# Reading a minibinder interface on a YopX family protein

The target is a YopX family protein from Paenibacillus, possibly a single domain of it: MREIKFRGKDINGTWHYGLLAESQGFAGQPQAGTYISNGGGYPWAYQVRPETVGQYTGLPDENGTEIYEKDRFQHENDVGTVVFRGGMFCVEWDTPYTWGKDVLLWKLHDGGRVVSKQHELGGTGA

The starting design is a 78-residue minibinder: MNYTFKIDFNSEEPTFTLYDEDGNELFSESRDFEDIEEMFEILEELGKKLGIKQSPDHPMVQDLDGNLYVPFDDANDQ

Modelled complex:
């Protein structure tokens, strides 16, 4: 079975990795929203900011860094964001010259790599 | 029967509120503590007074406001 995992950023700006869950927020239950469960710590699950949630693409880069949706990705002088479009993971380039995006797998073969997470430097409320 | 203690950190003192399965508030008390170990000591103390104990099989959860949710069960069903 392929590895299915997600990441998201909590109230303190900390990234959590694991399984994705939703709470409906009924009285006495956890607040309505998106949670990531790591299965090991206290707390076992953290509510995360939904705009920071990204799925693992199933692909590491040449440095072994696991590539997630919303990662910043660099190939040569081009930087873009890993997105899911048309049923596949792509890189959507900041400066769209001839084509605005490329299939992620093809850019990995050309030596592309992750350089940061989209919400790491400008994340709201940490 | 299943219960949830909610620990609210958004006031001068943390507030421990117990809810039943239907979301009814059964108990509420504010009390300071220094760390998570002391928090669990307080939860154990309150649980003994109320005839409930922390559930071993259910995870503790934290929300975006910093609140913690800790599941409890009836102690005398053991």
């Amino acid at each position: 079975m392929r590895e299915i995992k997600f990441r998201g950023k909590d109230i303190n700006g900390t990234w959590h990795y694991g399984l994705l869950a939703e709470s409906q927020g009924f009285a006495g239950q956890p607040q309505a929203g998106t949670y990531i469960s790591n299965g090991g710590g206290y707390p076992w699950a953290y509510q995360v900011r939904p705009e920071t949630v990204g799925q693992y693409t199933g692909l590491p880069d040449e440095n072994g860094t696991e590539i997630y949706e919303k990662d910043r990705f660099q190939h040569e002088n081009d930087v873009g964001t890993v997105v899911f479009r048309g049923g596949m993971f792509c890189v959507e380039w900041d400066t769209p010259y001839t084509w605005g995006k490329d299939v992620l797998l093809w850019k990995l073969h050309d030596g592309g790599r992750v350089v940061s997470k989209q919400h790491e430097l400008g994340g709201t409320g940490a | 029967m299943n219960y949830t203690f909610k620990i609210d950190f958004n006031s001068e003192e943390p507030t421990f509120t117990l809810y039943d399965e239907d979301g009814n508030e059964l108990f509420s008390e504010s009390r300071d503590f220094e760390d998570i170990e002391e928090m669990f000591e307080i939860l154990e103390e309150l649980g003994k007074k109320l005839g409930i104990k922390q559930s071993p099989d259910h995870p503790m959860v934290q929300d975006l406001d910093g609140n913690l949710y800790v599941p409890f069960d009836d102690a005398n069903d053991q």

The site centers on a target strand running from W44 to Q47, which the binder's fifth strand pairs with through backbone hydrogen bonds. Around it lie the target's Y35 and the loops carrying I11, A27 to Q31, and Y42.

All structures here are modelled, and every verdict on binding comes from computation rather than measurement. Each trial makes one or more replacements in the reference, the best design so far, and is compared with it.

## The target's P30 loop and the paired strands

Trial 1 makes the replacement Y69M, and predicted binding is reduced. The binder's Y69, in its sixth strand, rests against target Q29 and P30 and hydrogen bonds to the backbone of Q31. Methionine has neither a ring nor a hydroxyl, which may matter, but the variant has no reliable pose to inspect.

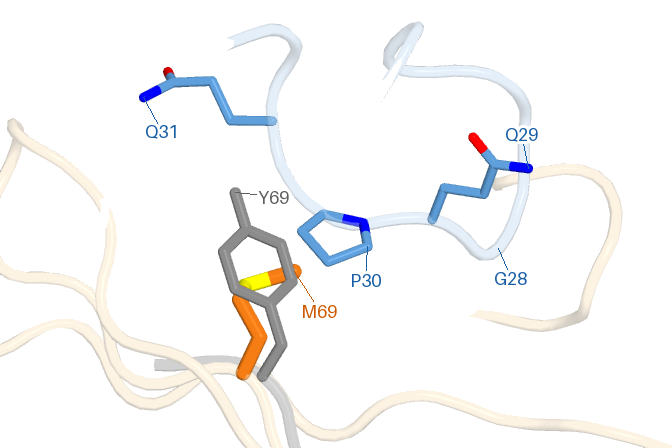
Y69M beside target Q29, P30 and Q31, with the old side chain gray, the new one orange and target residues blue. Only one of the repeated predictions is pictured each time, with dashes for its possible hydrogen bonds; some don't hold up in repeat predictions, and the text doesn't count them.

With V61W in trial 2, predicted binding is essentially unchanged. Valine, on the binder's pairing strand, touches target P30, Y35 and A45. Tryptophan keeps these and also reaches A21 and W44. There seems to be room for a large ring, though the added contact brings no clear gain, and the reference keeps valine.

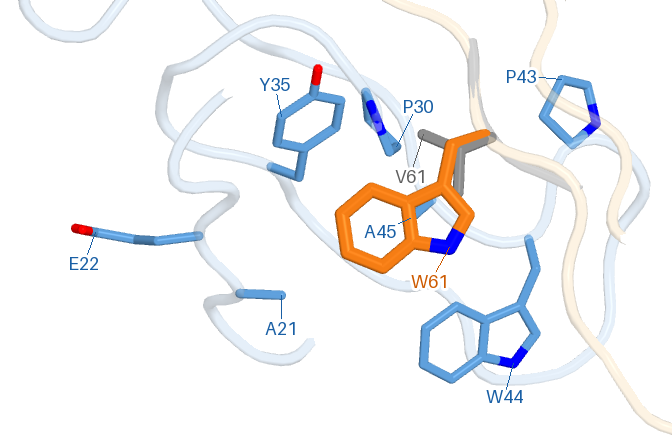
V61W among target A21, P30, Y35, W44 and A45.

Trial 3 introduces D63F, and the modelled interface deteriorates sharply. The binder's D63 sits at the end of the pairing strand against target Q31 and Q47. No dependable pose emerges with phenylalanine, whose bulky, nonpolar ring plausibly fits poorly between these glutamines.

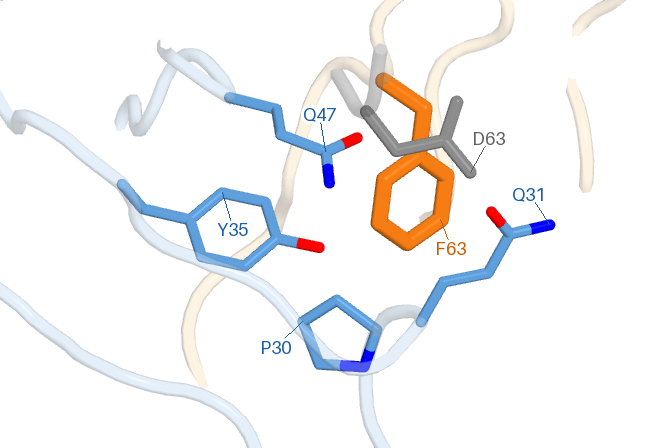
D63F near target Q31, Y35 and Q47.

## The binder's loops and their neighbors

Trial 4 combines K6L/L64E and leaves predicted binding about where it was. Binder position 6, in the first strand, makes no steady target contact with either side chain. L64, in the loop after the pairing strand, lies against target D10, I11, Q47 and V48. Glutamate retains only the packing and backbone hydrogen bond with Q47, so leucine's other contacts may contribute little. Neither replacement is kept.

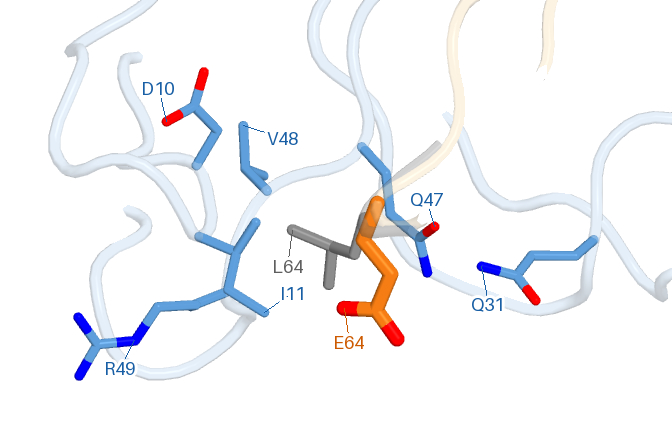
L64E facing target D10, I11, Q47 and V48.

In trial 5, G23S/Y69L is predicted to impair binding severely. The binder's G23 is a loop residue that just grazes target A27 and G28, while leucine at 69 removes the ring and hydroxyl beside target P30. The variant cannot be placed with confidence, and the damage cannot be divided between the replacements.

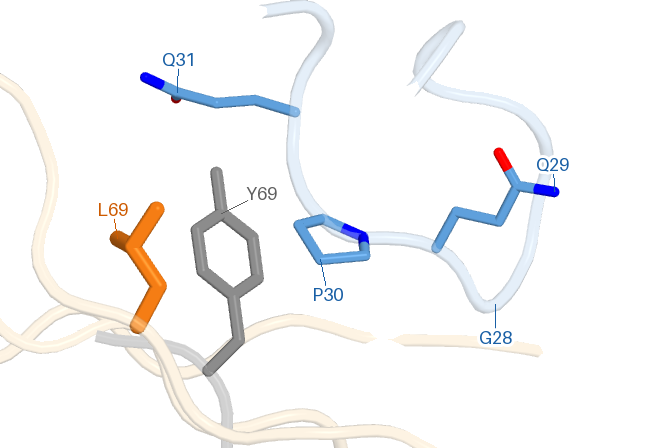
Y69L beside target Q29, P30 and Q31.

Trial 6, L64I, is computed to be roughly neutral. Isoleucine keeps the contacts with target I11 and Q47, including the backbone hydrogen bond, but lets go of D10 and V48. Meanwhile the binder's D63 and D65 gain hydrogen bonds to target Q31, and D63 meets Y35. These changes may balance out, and leucine stays.

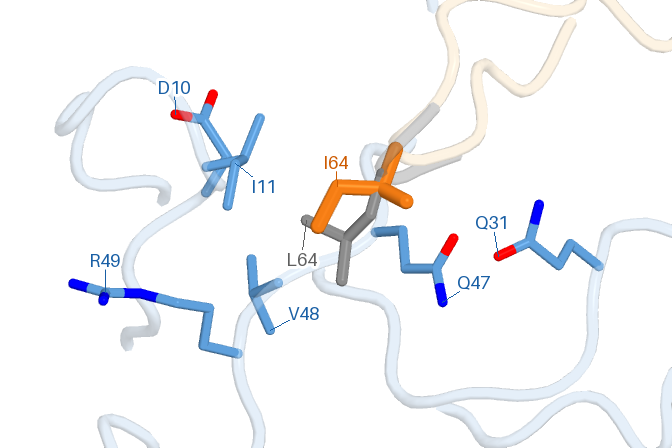
L64I facing target D10, I11, Q47 and V48.

The pair D63F/D65Y, in trial 7, is computed to be strongly unfavorable. The binder's D65 is a loop residue in only marginal contact with target I11 and Q31. Both small acids become aromatic, and no trustworthy pose results. D63F was already very costly alone, so this says little about tyrosine at 65.

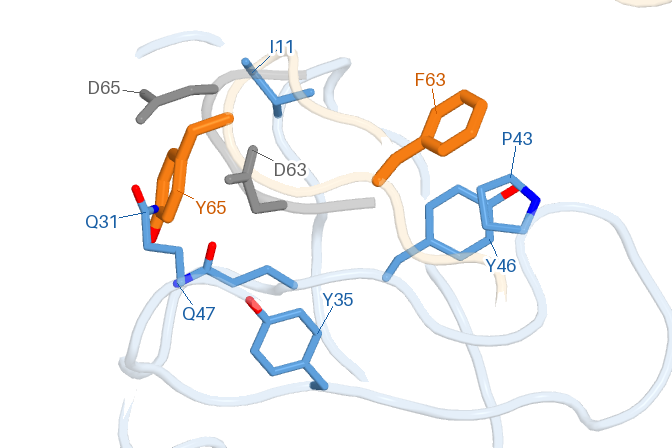
D63F/D65Y laid onto the earlier design's pose, near target I11, Q31, Y35 and Q47.

Trial 8 tests G23Y alone, and predicted binding falls. The glycine only brushes target A27 and G28, and the tyrosine variant has no settled pose. Glycine allows backbone angles that other residues find difficult, so the cost could come from straining the binder's loop or from crowding the target's.

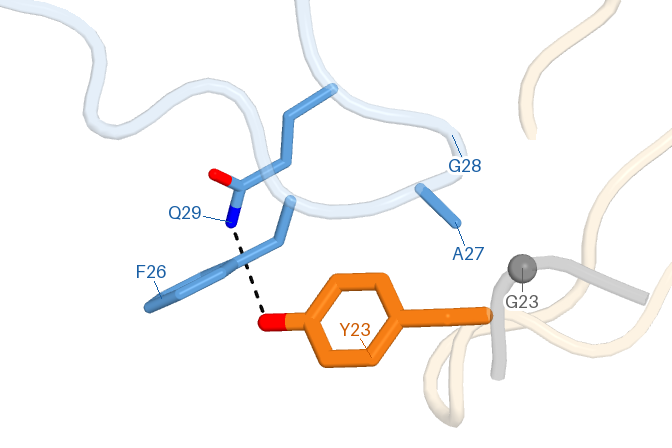
G23Y next to target F26, A27, G28 and Q29.

## Along the target's W44 to Q47 strand

With M60F/D63H in trial 9, the modelled interface deteriorates badly. The binder's M60, on the pairing strand, touches target Y42 and P43 and shares a backbone hydrogen bond with W44. Phenylalanine stiffens that side chain, while histidine puts a ring between target Q31 and Q47. The pose is uncertain. Histidine is a suspect, given D63F, but neither replacement is isolated.

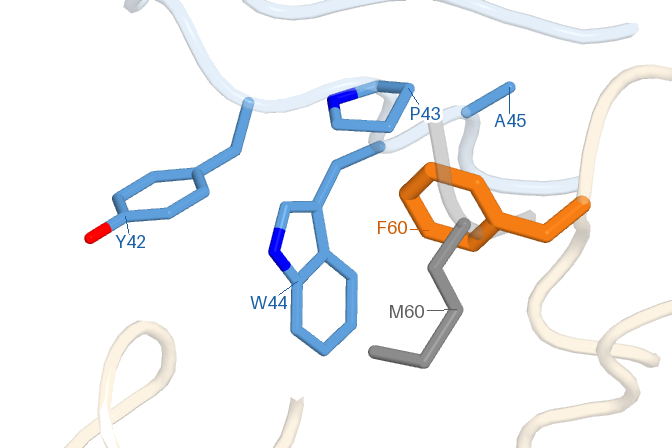
M60F beside target Y42, P43, W44 and A45.

Trial 10 brings in V61F/Q62K, and predicted binding is improved. Phenylalanine meets the same target residues as valine, P30, Y35 and A45, which make a suitable nonpolar bed for a ring. Lysine preserves glutamine's backbone hydrogen bonds to target A45 and Q47 and its packing against Y46, but trades P43 for W44.

The neighbors shift too. The binder's M60 now makes a backbone hydrogen bond with target P43 in place of W44 and stops packing against P43. Binder P59 moves from target W44 to P43, and binder F40 reaches W44. Either replacement could be responsible, and both enter the new reference.

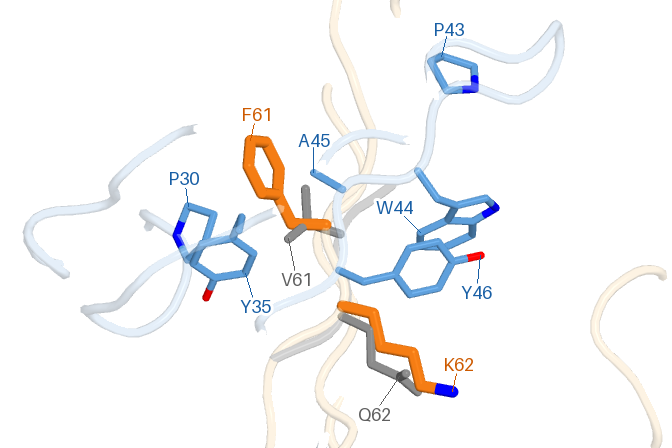
V61F/Q62K against target P30, Y35, W44, A45 and Y46.

Trial 11, L64F, is predicted to improve binding. Phenylalanine keeps leucine's contacts with target D10, I11, Q47 and V48, along with the backbone hydrogen bond to Q47, and extends to R49. The binder's D63 loses touch with Q47. A broad ring probably covers this patch better than the leucine, isoleucine or glutamate seen earlier. F64 joins the reference.

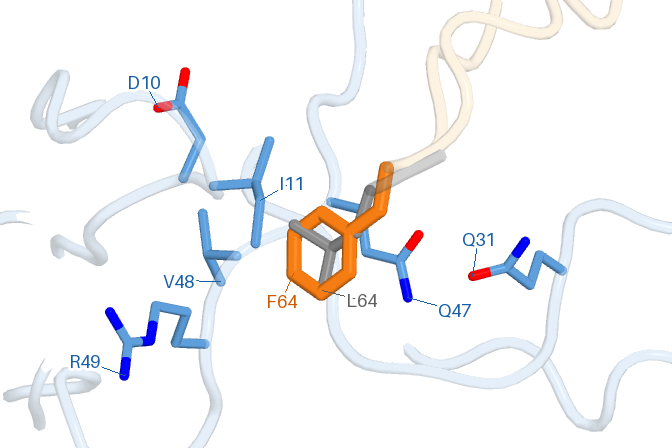
L64F against target D10, I11, Q47, V48 and R49.

## The target's Q31 and W44 flanks

In trial 12, D63E greatly reduces predicted binding. Aspartate lies against target Q31; glutamate does too, and adds a hydrogen bond to its backbone. However, the binder's D65 loses its own hydrogen bond to Q31. That exchange hardly explains so large a drop. Since the charge is preserved and the bulkier rings also fared poorly, the position seems to need a short side chain.

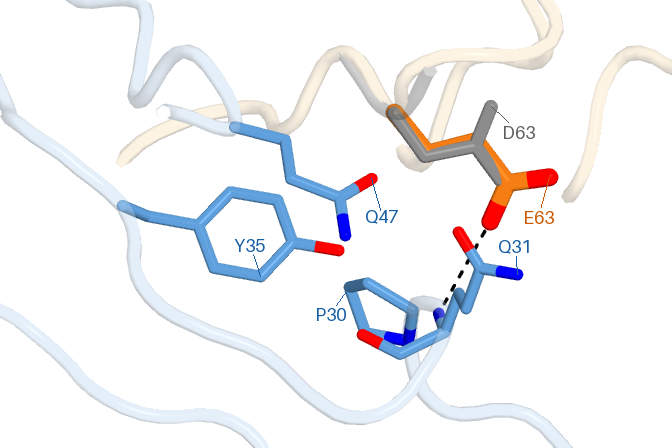
D63E near target P30, Q31, Y35 and Q47.

Trial 13 pairs Q54M/Y69F, which is computed to be unfavorable. Q54, in the binder's fourth strand, has no steady target contact, and methionine merely skims target Y42. Phenylalanine at 69 still rests on target Q29 and P30 but lacks the hydroxyl, and the hydrogen bond to Q31 disappears. That loss is a possible cause, although Q54M may contribute.

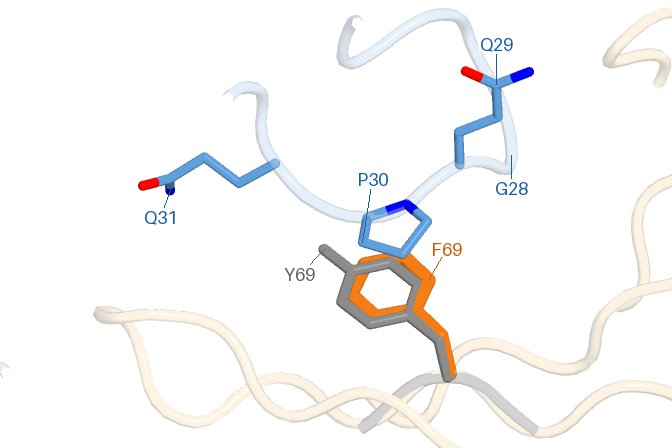
Y69F beside target Q29, P30 and Q31.

For L68I/Y69F, in trial 14, predicted binding is about the same. Position 68, in the binder's sixth strand, touches target W44 as either leucine or isoleucine. F69 again keeps the packing and gives up the hydrogen bond to target Q31. Either that bond matters little or isoleucine offsets its loss. The reference stays as it is.

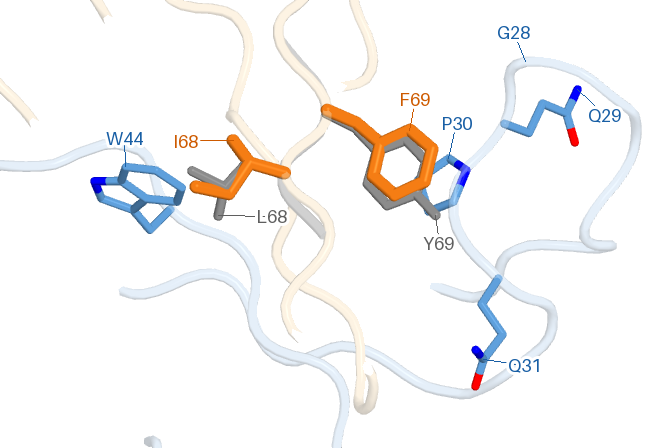
L68I/Y69F with target W44, Q29, P30 and Q31.

Trial 15, Y19T/M60A, is predicted to impair binding. Position 19, in the binder's second strand, still touches target G28 as threonine. In the reference, M60 lies against target Y42 and W44. Alanine keeps W44 and the backbone hydrogen bonds to P43 and A45 but no longer reaches Y42, while binder P59 picks up W44. Less nonpolar coverage is a likely cost, though both side chains shrink and either could be to blame.

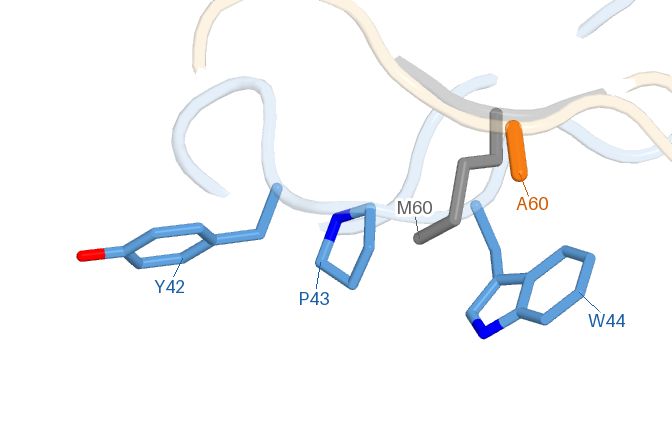
M60A beside target Y42, P43 and W44.

Trial 16 makes M1S/L68I, and the modelled interface improves. The binder's first residue has no steady target contact before or after, and I68 meets target W44 as leucine did. The new contacts appear elsewhere: binder Q54 and P56 settle against target Y42, and P56 forms a backbone hydrogen bond with it. Isoleucine may subtly adjust the binder's packing, but M1S cannot be ruled out. Both are carried forward.

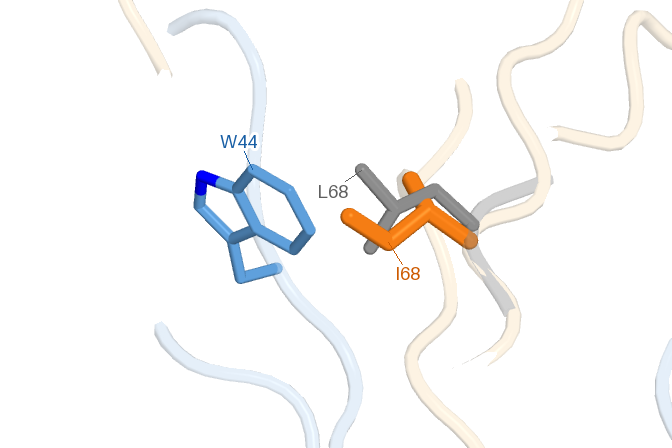
L68I against target W44.

## The whole interface

The best design overall carries M1S/V61F/Q62K/L64F/I68 in its modelled complex, where I68 comes from L68I. Its interface is predicted with confidence, and its computed binding is far better than that of the starting design.

Its sequence is: SNYTFKIDFNSEEPTFTLYDEDGNELFSESRDFEDIEEMFEILEELGKKLGIKQSPDHPMFKDFDGNIYVPFDDANDQ

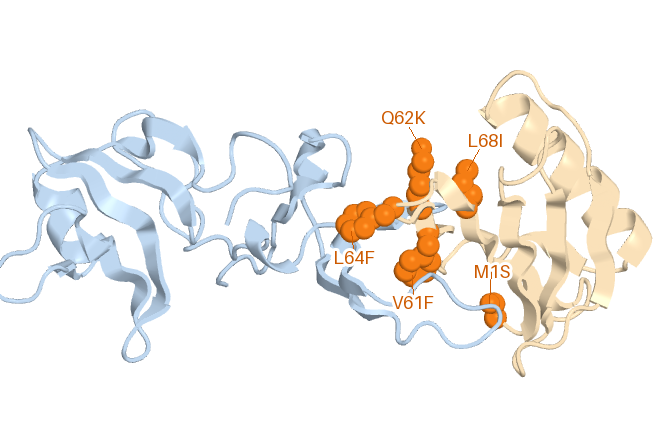
The final complex, with the target pale blue, the binder pale orange and side chains that differ from the start as orange spheres.

The predictions favor a binder that pairs with the target's exposed strand, with positions 60 and 62 bonding to the backbone of target P43, A45 and Q47. Nonpolar side chains surround that pairing. The binder's I36, F40, M60 and I68 gather on target W44, while its Q54, P56 and M60 cover Y42.

At binder position 64 they favor an aromatic ring spanning target I11 to R49, the only gain traced to a single replacement. Phenylalanine at 61, over target P30, Y35 and A45, is favored together with lysine at 62 against Y46, although tryptophan alone at 61 adds no clear benefit. Position 69 appears to need a ring against target Q29 and P30, with tyrosine the safest choice.

Above all, the predictions favor keeping the short aspartate at 63 beside target Q31, since every variant that enlarges it loses heavily. They also argue against replacing the binder's G23 or putting a nonaromatic side chain at 69 and, less firmly because those replacements came in pairs, against changing M60.